# Fitting a helical minibinder to a HEPN domain protein

How can a binder cover nonpolar side chains that lie among charged ones? Shielding hydrocarbon from water is favorable, but burying a charge without a partner is costly. The target, the pEK499-p136 HEPN domain-containing protein from Prevotellaceae, posed this problem to a 75-residue minibinder. All structures and binding effects described here were predicted by computation, not measured in a laboratory.

Target sequence: MRYNNLESQLKTLAKFVFIYESHIKQISKEADFKEISTNALNFFKKSLQKNMKYANDEEIRSEKTSNRQTLLFTKSKVQILDFCRHLRNSFCHGIISKDGCKLNIPDKNRRKETSKGFLDYDNVIVFIKHIIKDFKEKDATH

Starting binder sequence: MTLYEKGLKVLDKGVDLFLDNPGMSLDDLIEEGFEIVDKIMEEGVEEPESEKDKADRKRWKRILRRILRVIYKRS

In silico complex, binder last:
Amino acid sequence: MRYNNLESQLKTLAKFVFIYESHIKQISKEADFKEISTNALNFFKKSLQKNMKYANDEEIRSEKTSNRQTLLFTKSKVQILDFCRHLRNSFCHGIISKDGCKLNIPDKNRRKETSKGFLDYDNVIVFIKHIIKDFKEKDATH
Amino acid sequence: MTLYEKGLKVLDKGVDLFLDNPGMSLDDLIEEGFEIVDKIMEEGVEEPESEKDKADRKRWKRILRRILRVIYKRS
Repeated sequence: MRYNNLESQLKTLAKFVFIYESHIKQISKEADFKEISTNALNFFKKSLQKNMKYANDEEIRSEKTSNRQTLLFTKSKVQILDFCRHLRNSFCHGIISKDGCKLNIPDKNRRKETSKGFLDYDNVIVFIKHIIKDFKEKDATH
Repeated sequence: MTLYEKGLKVLDKGVDLFLDNPGMSLDDLIEEGFEIVDKIMEEGVEEPESEKDKADRKRWKRILRRILRVIYKRS
């Protein structure tokens, strides 16, 4: 088994990390994200946000491991940017995994869980593909 | 090819290197991955490399190395 059942989308995830490190981590507002990818922002609001919730350390720790309907994570900026941060961390720490139709997106800072839970796998991939496509199109005009 | 298209191409090629070479050591993957970065950065460029281009090359190598380490350790 290669890379936690994510082999078919390793390129997609790697490209997300590149775009995150190059551009997304430096912004602080939703409007700034909209300038990177309007399509990803719209898709986030339509298809991902309903299954997310900000949570503190205690709420994340107490969340049932078997809850496959929701992703809980800590806040720093705004929700779409905080999601991107935890997604990137989960991949770069090697703890992200595909489990059936769900993507498990844990994150930790030292000993504290900062993200716990699941989102629909295909929806996360579509979100990232919107970012990749919009990023390439904007770059091609410069 | 734009600078960002080159970066995305580097990642495509780097992940393919890992997938196509299951017996390759991490050190060899990183070394060959860095050669991929160098080749792609030089495609279609006739002008001397600027200081920004040097920084971008180093950044792409750093990102690629991290990605290869992550996928290698979990494979």

The binder laid its helices 1 and 3 against a mostly helical site, where the target's nonpolar L10, A14, V17 and F18 lay beside its charged K11, K15 and E21. Each step made one or two replacements in the baseline, the best design up to that point.

## Helix 1 along the target's helices

Step 1 made the replacement V15W, and predicted binding held about steady. In the middle of helix 1, valine had rested against target L10 and K11, and tryptophan kept those partners. The binder shifted, however: its Y4 and L8 left target F18, while its I67 reached that ring and its V70 reached target F91. The gains may have offset the losses. The baseline kept valine.

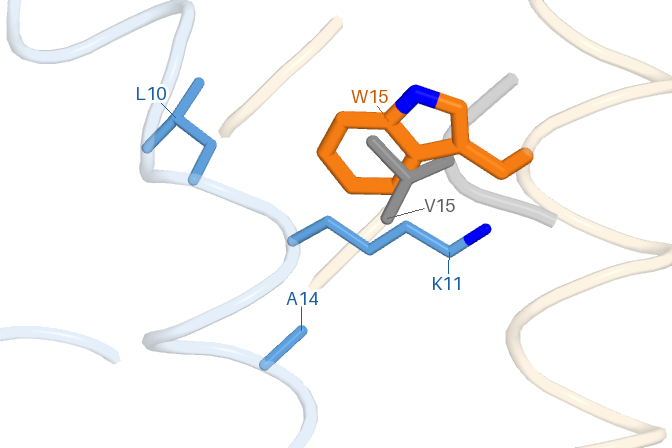
V15W beside target L10, K11 and A14, with the old side chain in gray, the new one in orange and target residues in blue. Dashes in these pictures mark polar contacts in a single prediction; only those that persist from model to model count as bonds in the text.

After L8I in step 2, the modelled interface was plausibly as stable as before. Leucine in helix 1 had touched target K15, F18 and K136, whereas isoleucine, which branches closer to the backbone, touched only K15. The lost contacts apparently contributed little in this setting, and the baseline stood.

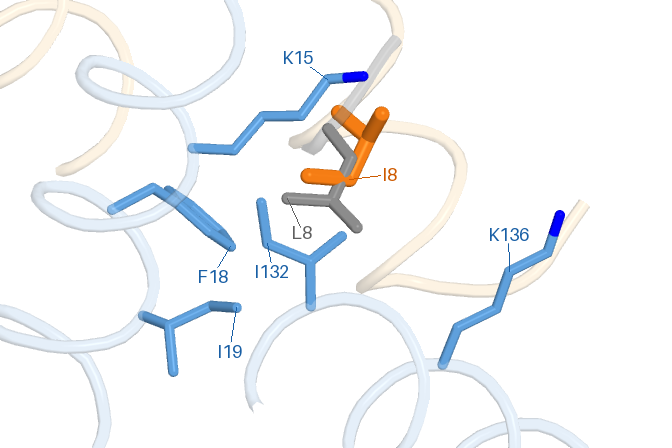
L8I near target K15, F18, I19 and K136.

In step 3, the binder carrying Y4F far outperformed the baseline in predicted binding. Near the start of helix 1, tyrosine had sat among target F18, H23, F135 and D139. Phenylalanine kept those neighbors and added target I19 and K136, although a backbone hydrogen bond to D139 was lost. Removing the hydroxyl, which is costly to bury, probably let the ring settle more fully into largely nonpolar surroundings. Y4F was carried forward.

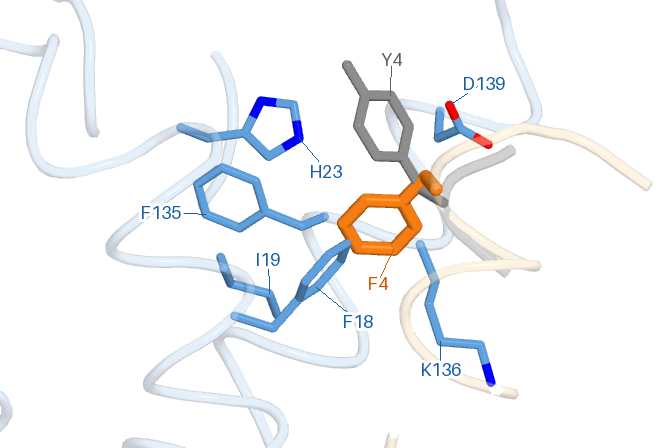
Y4F among target F18, I19, H23, F135, K136 and D139.

## Helix 3 and the middle of helix 1

Step 4 paired R59F with R74N in the binder and strengthened predicted binding. In helix 3, R59 had only grazed target S22, whereas phenylalanine lay against target F18, E21 and S22. Farther along, N74 stayed against target Y3 and G94, and backbone hydrogen bonds with target R2 and Y3 replaced arginine's bond to G94. Either the added ring packing or the backbone pairing could explain the gain. Both replacements entered the baseline.

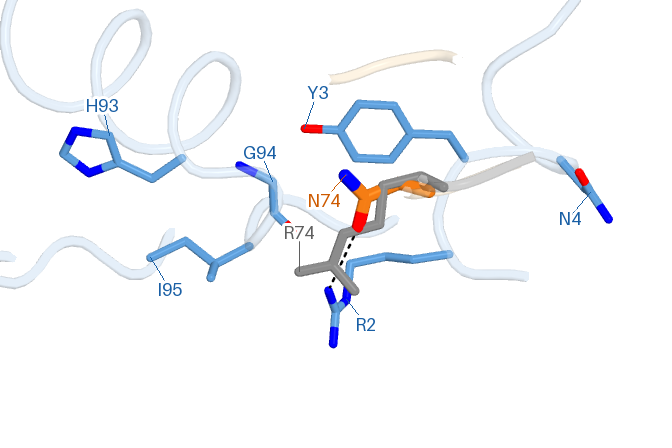
R74N beside target R2, Y3, N4 and G94.

In step 5, V15Q sharply lowered predicted binding. Valine had covered target L10 and K11, but with glutamine the binder could not be placed reliably, so its new contacts were unknown. One reasonable inference was that a polar amide made a poor partner for leucine and the hydrocarbon stem of lysine. Valine stayed.

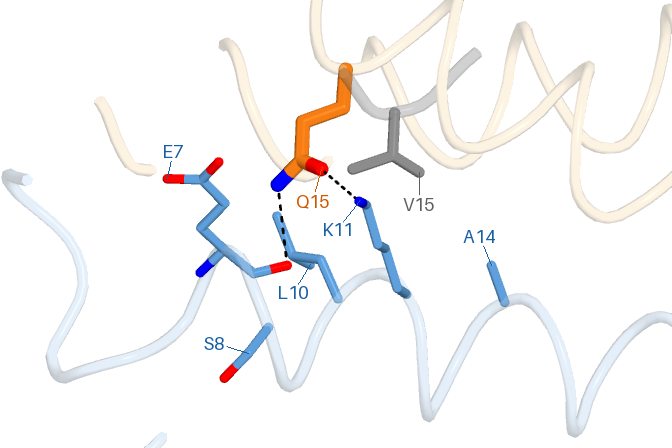
V15Q with target E7, L10, K11 and A14.

The modelled interface after V70Y and S75M, in step 6, was plausibly much less stable. Valine in helix 3 had fitted against target Y3, F91 and C92, and tyrosine retained only C92. At the binder's tip, methionine reached target Y3 and E7 where serine had made little contact, while binder F59 lost target E21 and S22. The bulky tyrosine may have displaced the helix, though the two effects could not be separated. Neither replacement was kept.

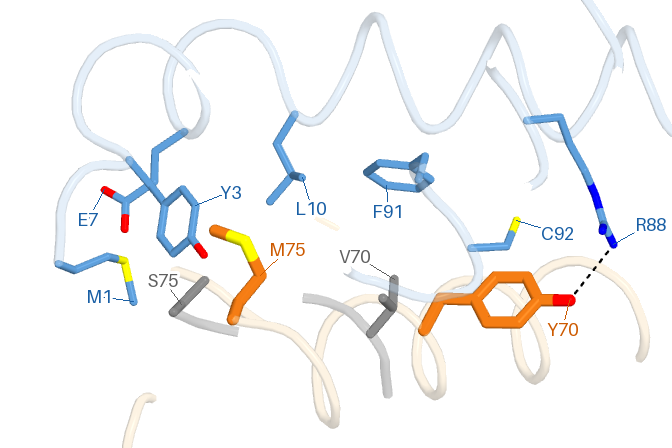
V70Y and S75M near target Y3, E7, F91 and C92.

Step 7 returned to V15W, and this binder fell far short of the baseline in predicted binding. Tryptophan again touched target L10 and K11, but binder F59 lost target F18, binder L19 lost target E7, and the salt bridge to target K11 passed from binder D16 to D12. Bulk tolerated in step 1 now seemed to disturb contacts acquired since then, a reminder that a replacement's effect depends on its background. The baseline was unchanged.

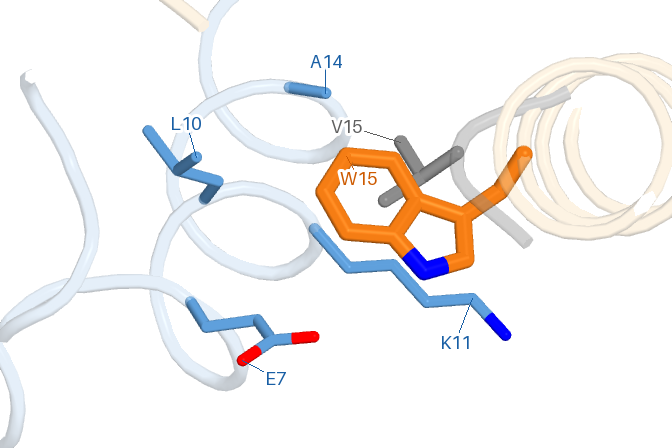
V15W beside target E7, L10, K11 and A14.

Step 8 put I67W in the binder and greatly weakened computed binding. Isoleucine in helix 3 had met the small side chains of target A14 and V17. Tryptophan kept V17 but exchanged A14 for target C92, and binder F59 came away from target F18, E21 and S22. The large indole probably acted as a wedge where the helices needed to approach closely. Isoleucine was retained.

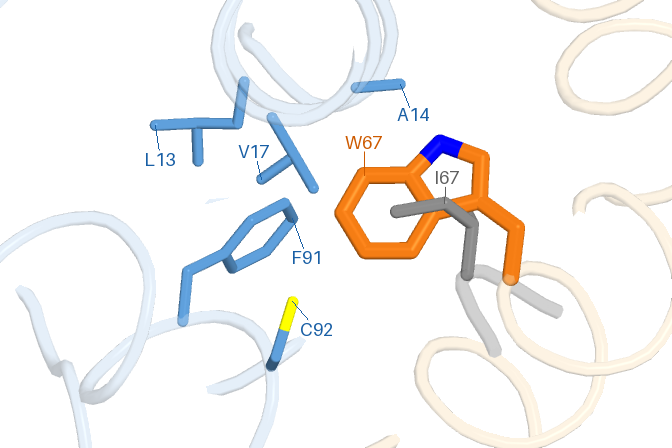
I67W near target A14, V17, F91 and C92.

In step 9, W60D raised predicted binding. Tryptophan in helix 3 had leaned on target F18, which aspartate scarcely reached. Elsewhere, binder T2 regained its packing against target D139, and binder L11 lost target K15. These contacts did not explain the gain, although relief of crowding beside binder F59 was one possibility. W60D joined the baseline.

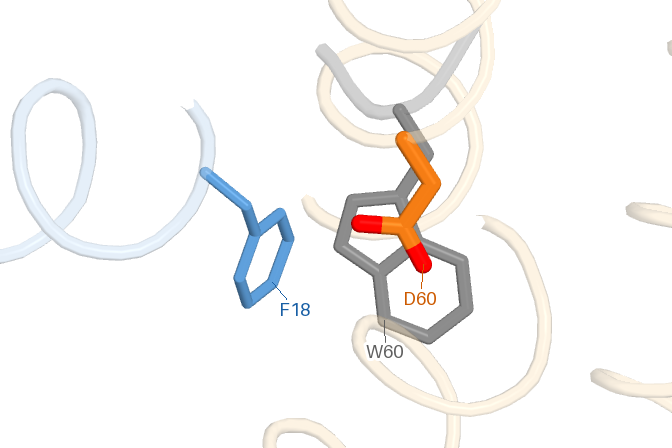
W60D beside target F18.

## Charged positions and the ends of the interface

After D12R in step 10, the predicted interface was plausibly far less stable. Aspartate in helix 1 had formed a salt bridge with target K15, while arginine made only glancing contact with target K11 and K15. Reversing the charge removed an attraction and placed a positive group near both lysines, which probably accounted for the loss. The baseline kept D12.

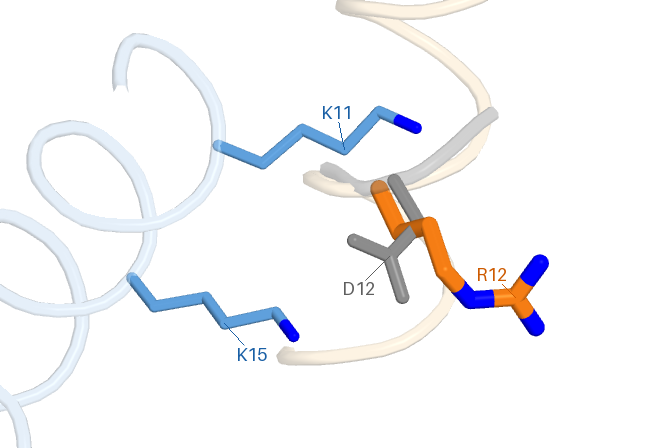
D12R near target K11 and K15.

The binder carrying F4Q and N74F, in step 11, underperformed the baseline in computed binding. Glutamine at position 4 kept target F135 and D139 but lost F18, I19, H23 and K136. At the opposite end of the interface, F74 added target N4, L10 and F91 while losing the backbone bond with target R2. The loss of ring packing at position 4 may have outweighed those additions, but neither replacement was tested alone. Both were dropped.

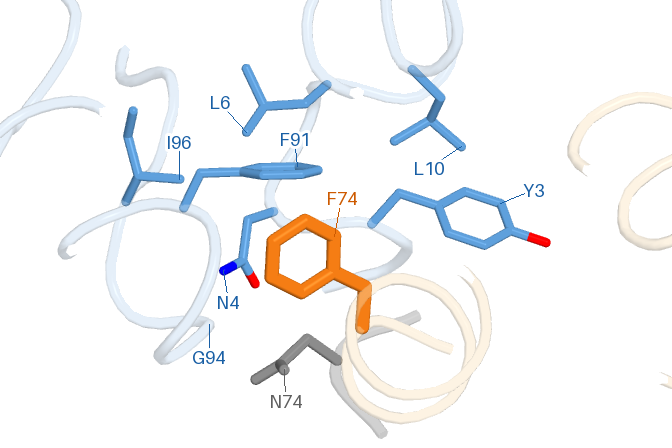
N74F among target Y3, N4, L10, F91 and G94.

Step 12 introduced E5Q and K73R into the binder and left predicted binding about where it was. Glutamine in helix 1 removed a negative charge close to target D139, and arginine in helix 3 only brushed target M1, as lysine had. Both positions seemed peripheral, and water may already have screened the repulsion. Neither replacement was adopted.

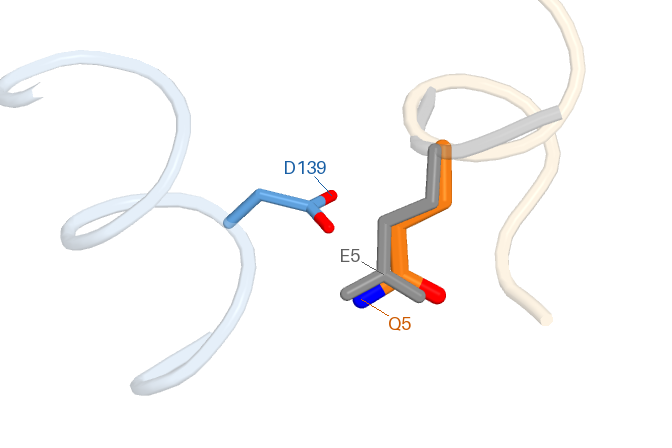
E5Q beside target D139.

In step 13, R66D kept computed binding roughly steady. Arginine in helix 3 had formed a salt bridge with target E21 and touched target C92, but it also lay near the positive target R88. Aspartate made no lasting contact with the target. Arginine's attraction and repulsion may have nearly cancelled, leaving little to lose. R66 remained in the baseline.

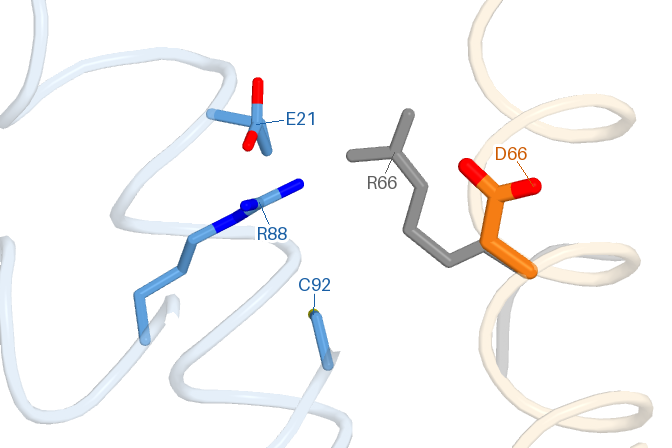
R66D near target E21, R88 and C92.

With E5M and D16G in step 14, the modelled interface was plausibly as stable as before. Methionine removed the like charge near target D139 and touched target K136. Glycine, farther along helix 1, gave up the salt bridge to target K11, but binder D12 picked up that lysine. This handover might explain why D16 appeared dispensable. The baseline did not change.

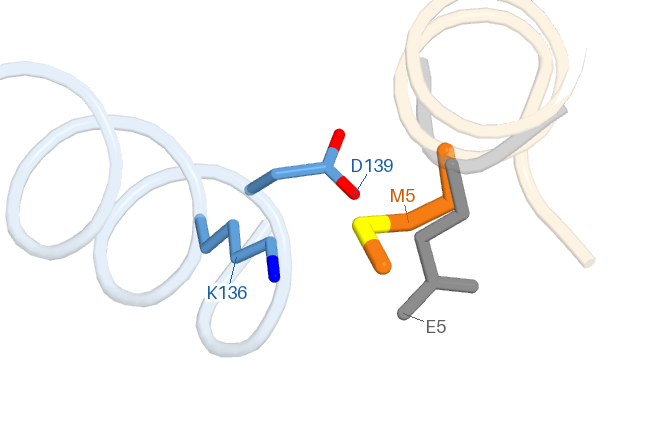
E5M beside target K136 and D139.

## The packing faces of both helices

In step 15, the binder with I67L and V70Y trailed the baseline in predicted binding. Leucine kept target A14 and exchanged target V17 for F91. Tyrosine again held only target C92, losing Y3 and F91, and binder N74 lost its backbone bond with target Y3. Since V70Y also appeared in step 6, a poor fit for the ring was a likely shared cause, though it was never isolated. The pair was set aside.

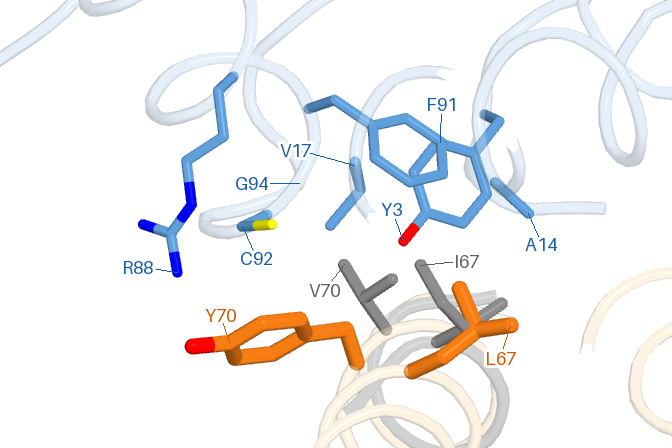
I67L and V70Y among target Y3, A14, V17, F91 and C92.

Step 16 placed N74E in the binder and left expected binding essentially as it was. Glutamate preserved the backbone bonds with target R2 and Y3 and the packing against target Y3 and G94, and it added a salt bridge to R2. An exposed ion pair often gains little over separately hydrated charges, which may have been the case here. N74 stayed.

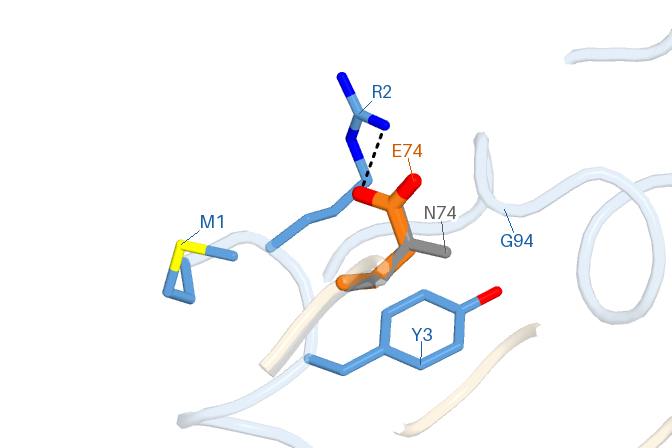
N74E beside target M1, R2, Y3 and G94.

In step 17, V15M with D16A held predicted binding about level. Methionine kept target L10 and K11 and extended to target A14, while alanine gave up the salt bridge to K11. Binder F18 and L19 also reached target L10. A flexible nonpolar chain seemed easier to accommodate at position 15 than an amide or a rigid indole, though its extra packing could have masked a cost from D16A. Neither was carried forward.

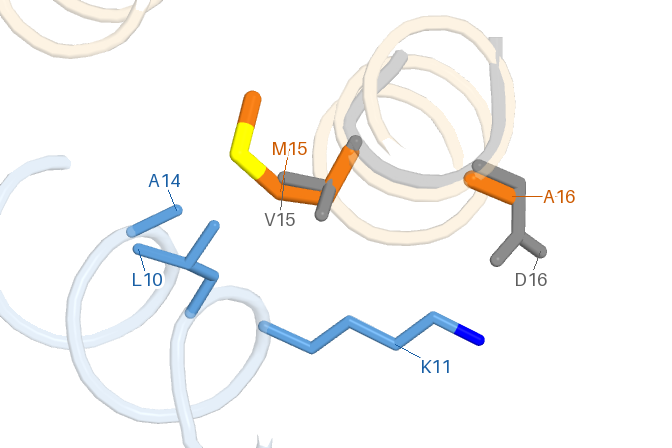
V15M and D16A near target L10, K11 and A14.

Step 18 repeated L8I, after which the computed interface was plausibly about as stable as the baseline's. This time isoleucine retained target K15 and F18 and traded target K136 for I19. Together with step 2, this suggested that either aliphatic isomer served at this position. Leucine was kept.

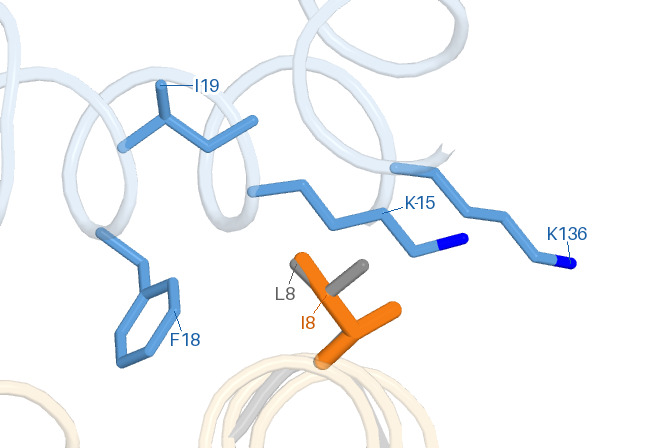
L8I among target K15, F18, I19 and K136.

## The interface as a whole

The best design overall was the baseline set in step 9. It carried Y4F, R59F, W60D and R74N, and its predicted binding was far better than that of the starting binder, with a confidently modelled interface.

Final binder sequence: MTLFEKGLKVLDKGVDLFLDNPGMSLDDLIEEGFEIVDKIMEEGVEEPESEKDKADRKFDKRILRRILRVIYKNS

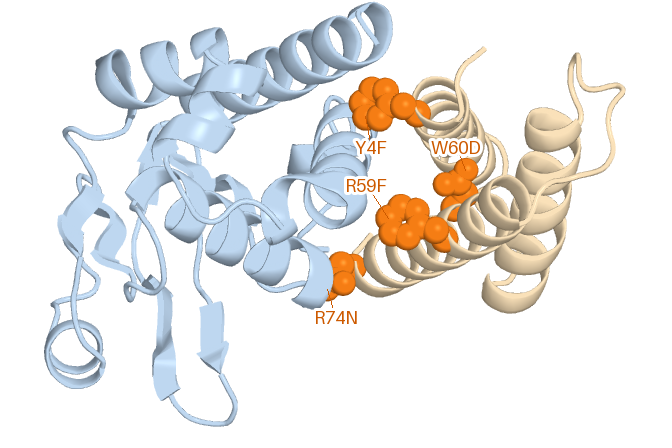
The whole final complex, with the target in pale blue, the binder in pale orange and the side chains from Y4F, R59F, W60D and R74N as orange spheres.

On binder helix 1, the predictions favored a nonpolar face with an acidic edge. Phenylalanine at position 4, set among target F18, I19, H23 and F135, gave the clearest gain. Position 8 accepted leucine or isoleucine, and position 15 suited valine or, in one paired test, methionine. Aspartate was favored at position 12, opposite target K15, whereas the charges at binder positions 5, 16 and 66 appeared negotiable.

On binder helix 3, the predictions favored the compact I67 against target A14 and V17, and V70 against target Y3, F91 and C92. Binder F59 and N74 helped as a pair, and glutamate served about equally at position 74, where it kept the backbone pairing with the target's N-terminal loop. At position 60, aspartate was preferred to tryptophan.

The predictions argued against arginine at binder position 12, glutamine at 15 and probably at 4, and large rings at 67, probably at 70, and at 15 once the surrounding contacts had formed. This target appeared to want nonpolar side chains sized to the available space, since a ring in the middle of the interface often cost contacts farther along the binder.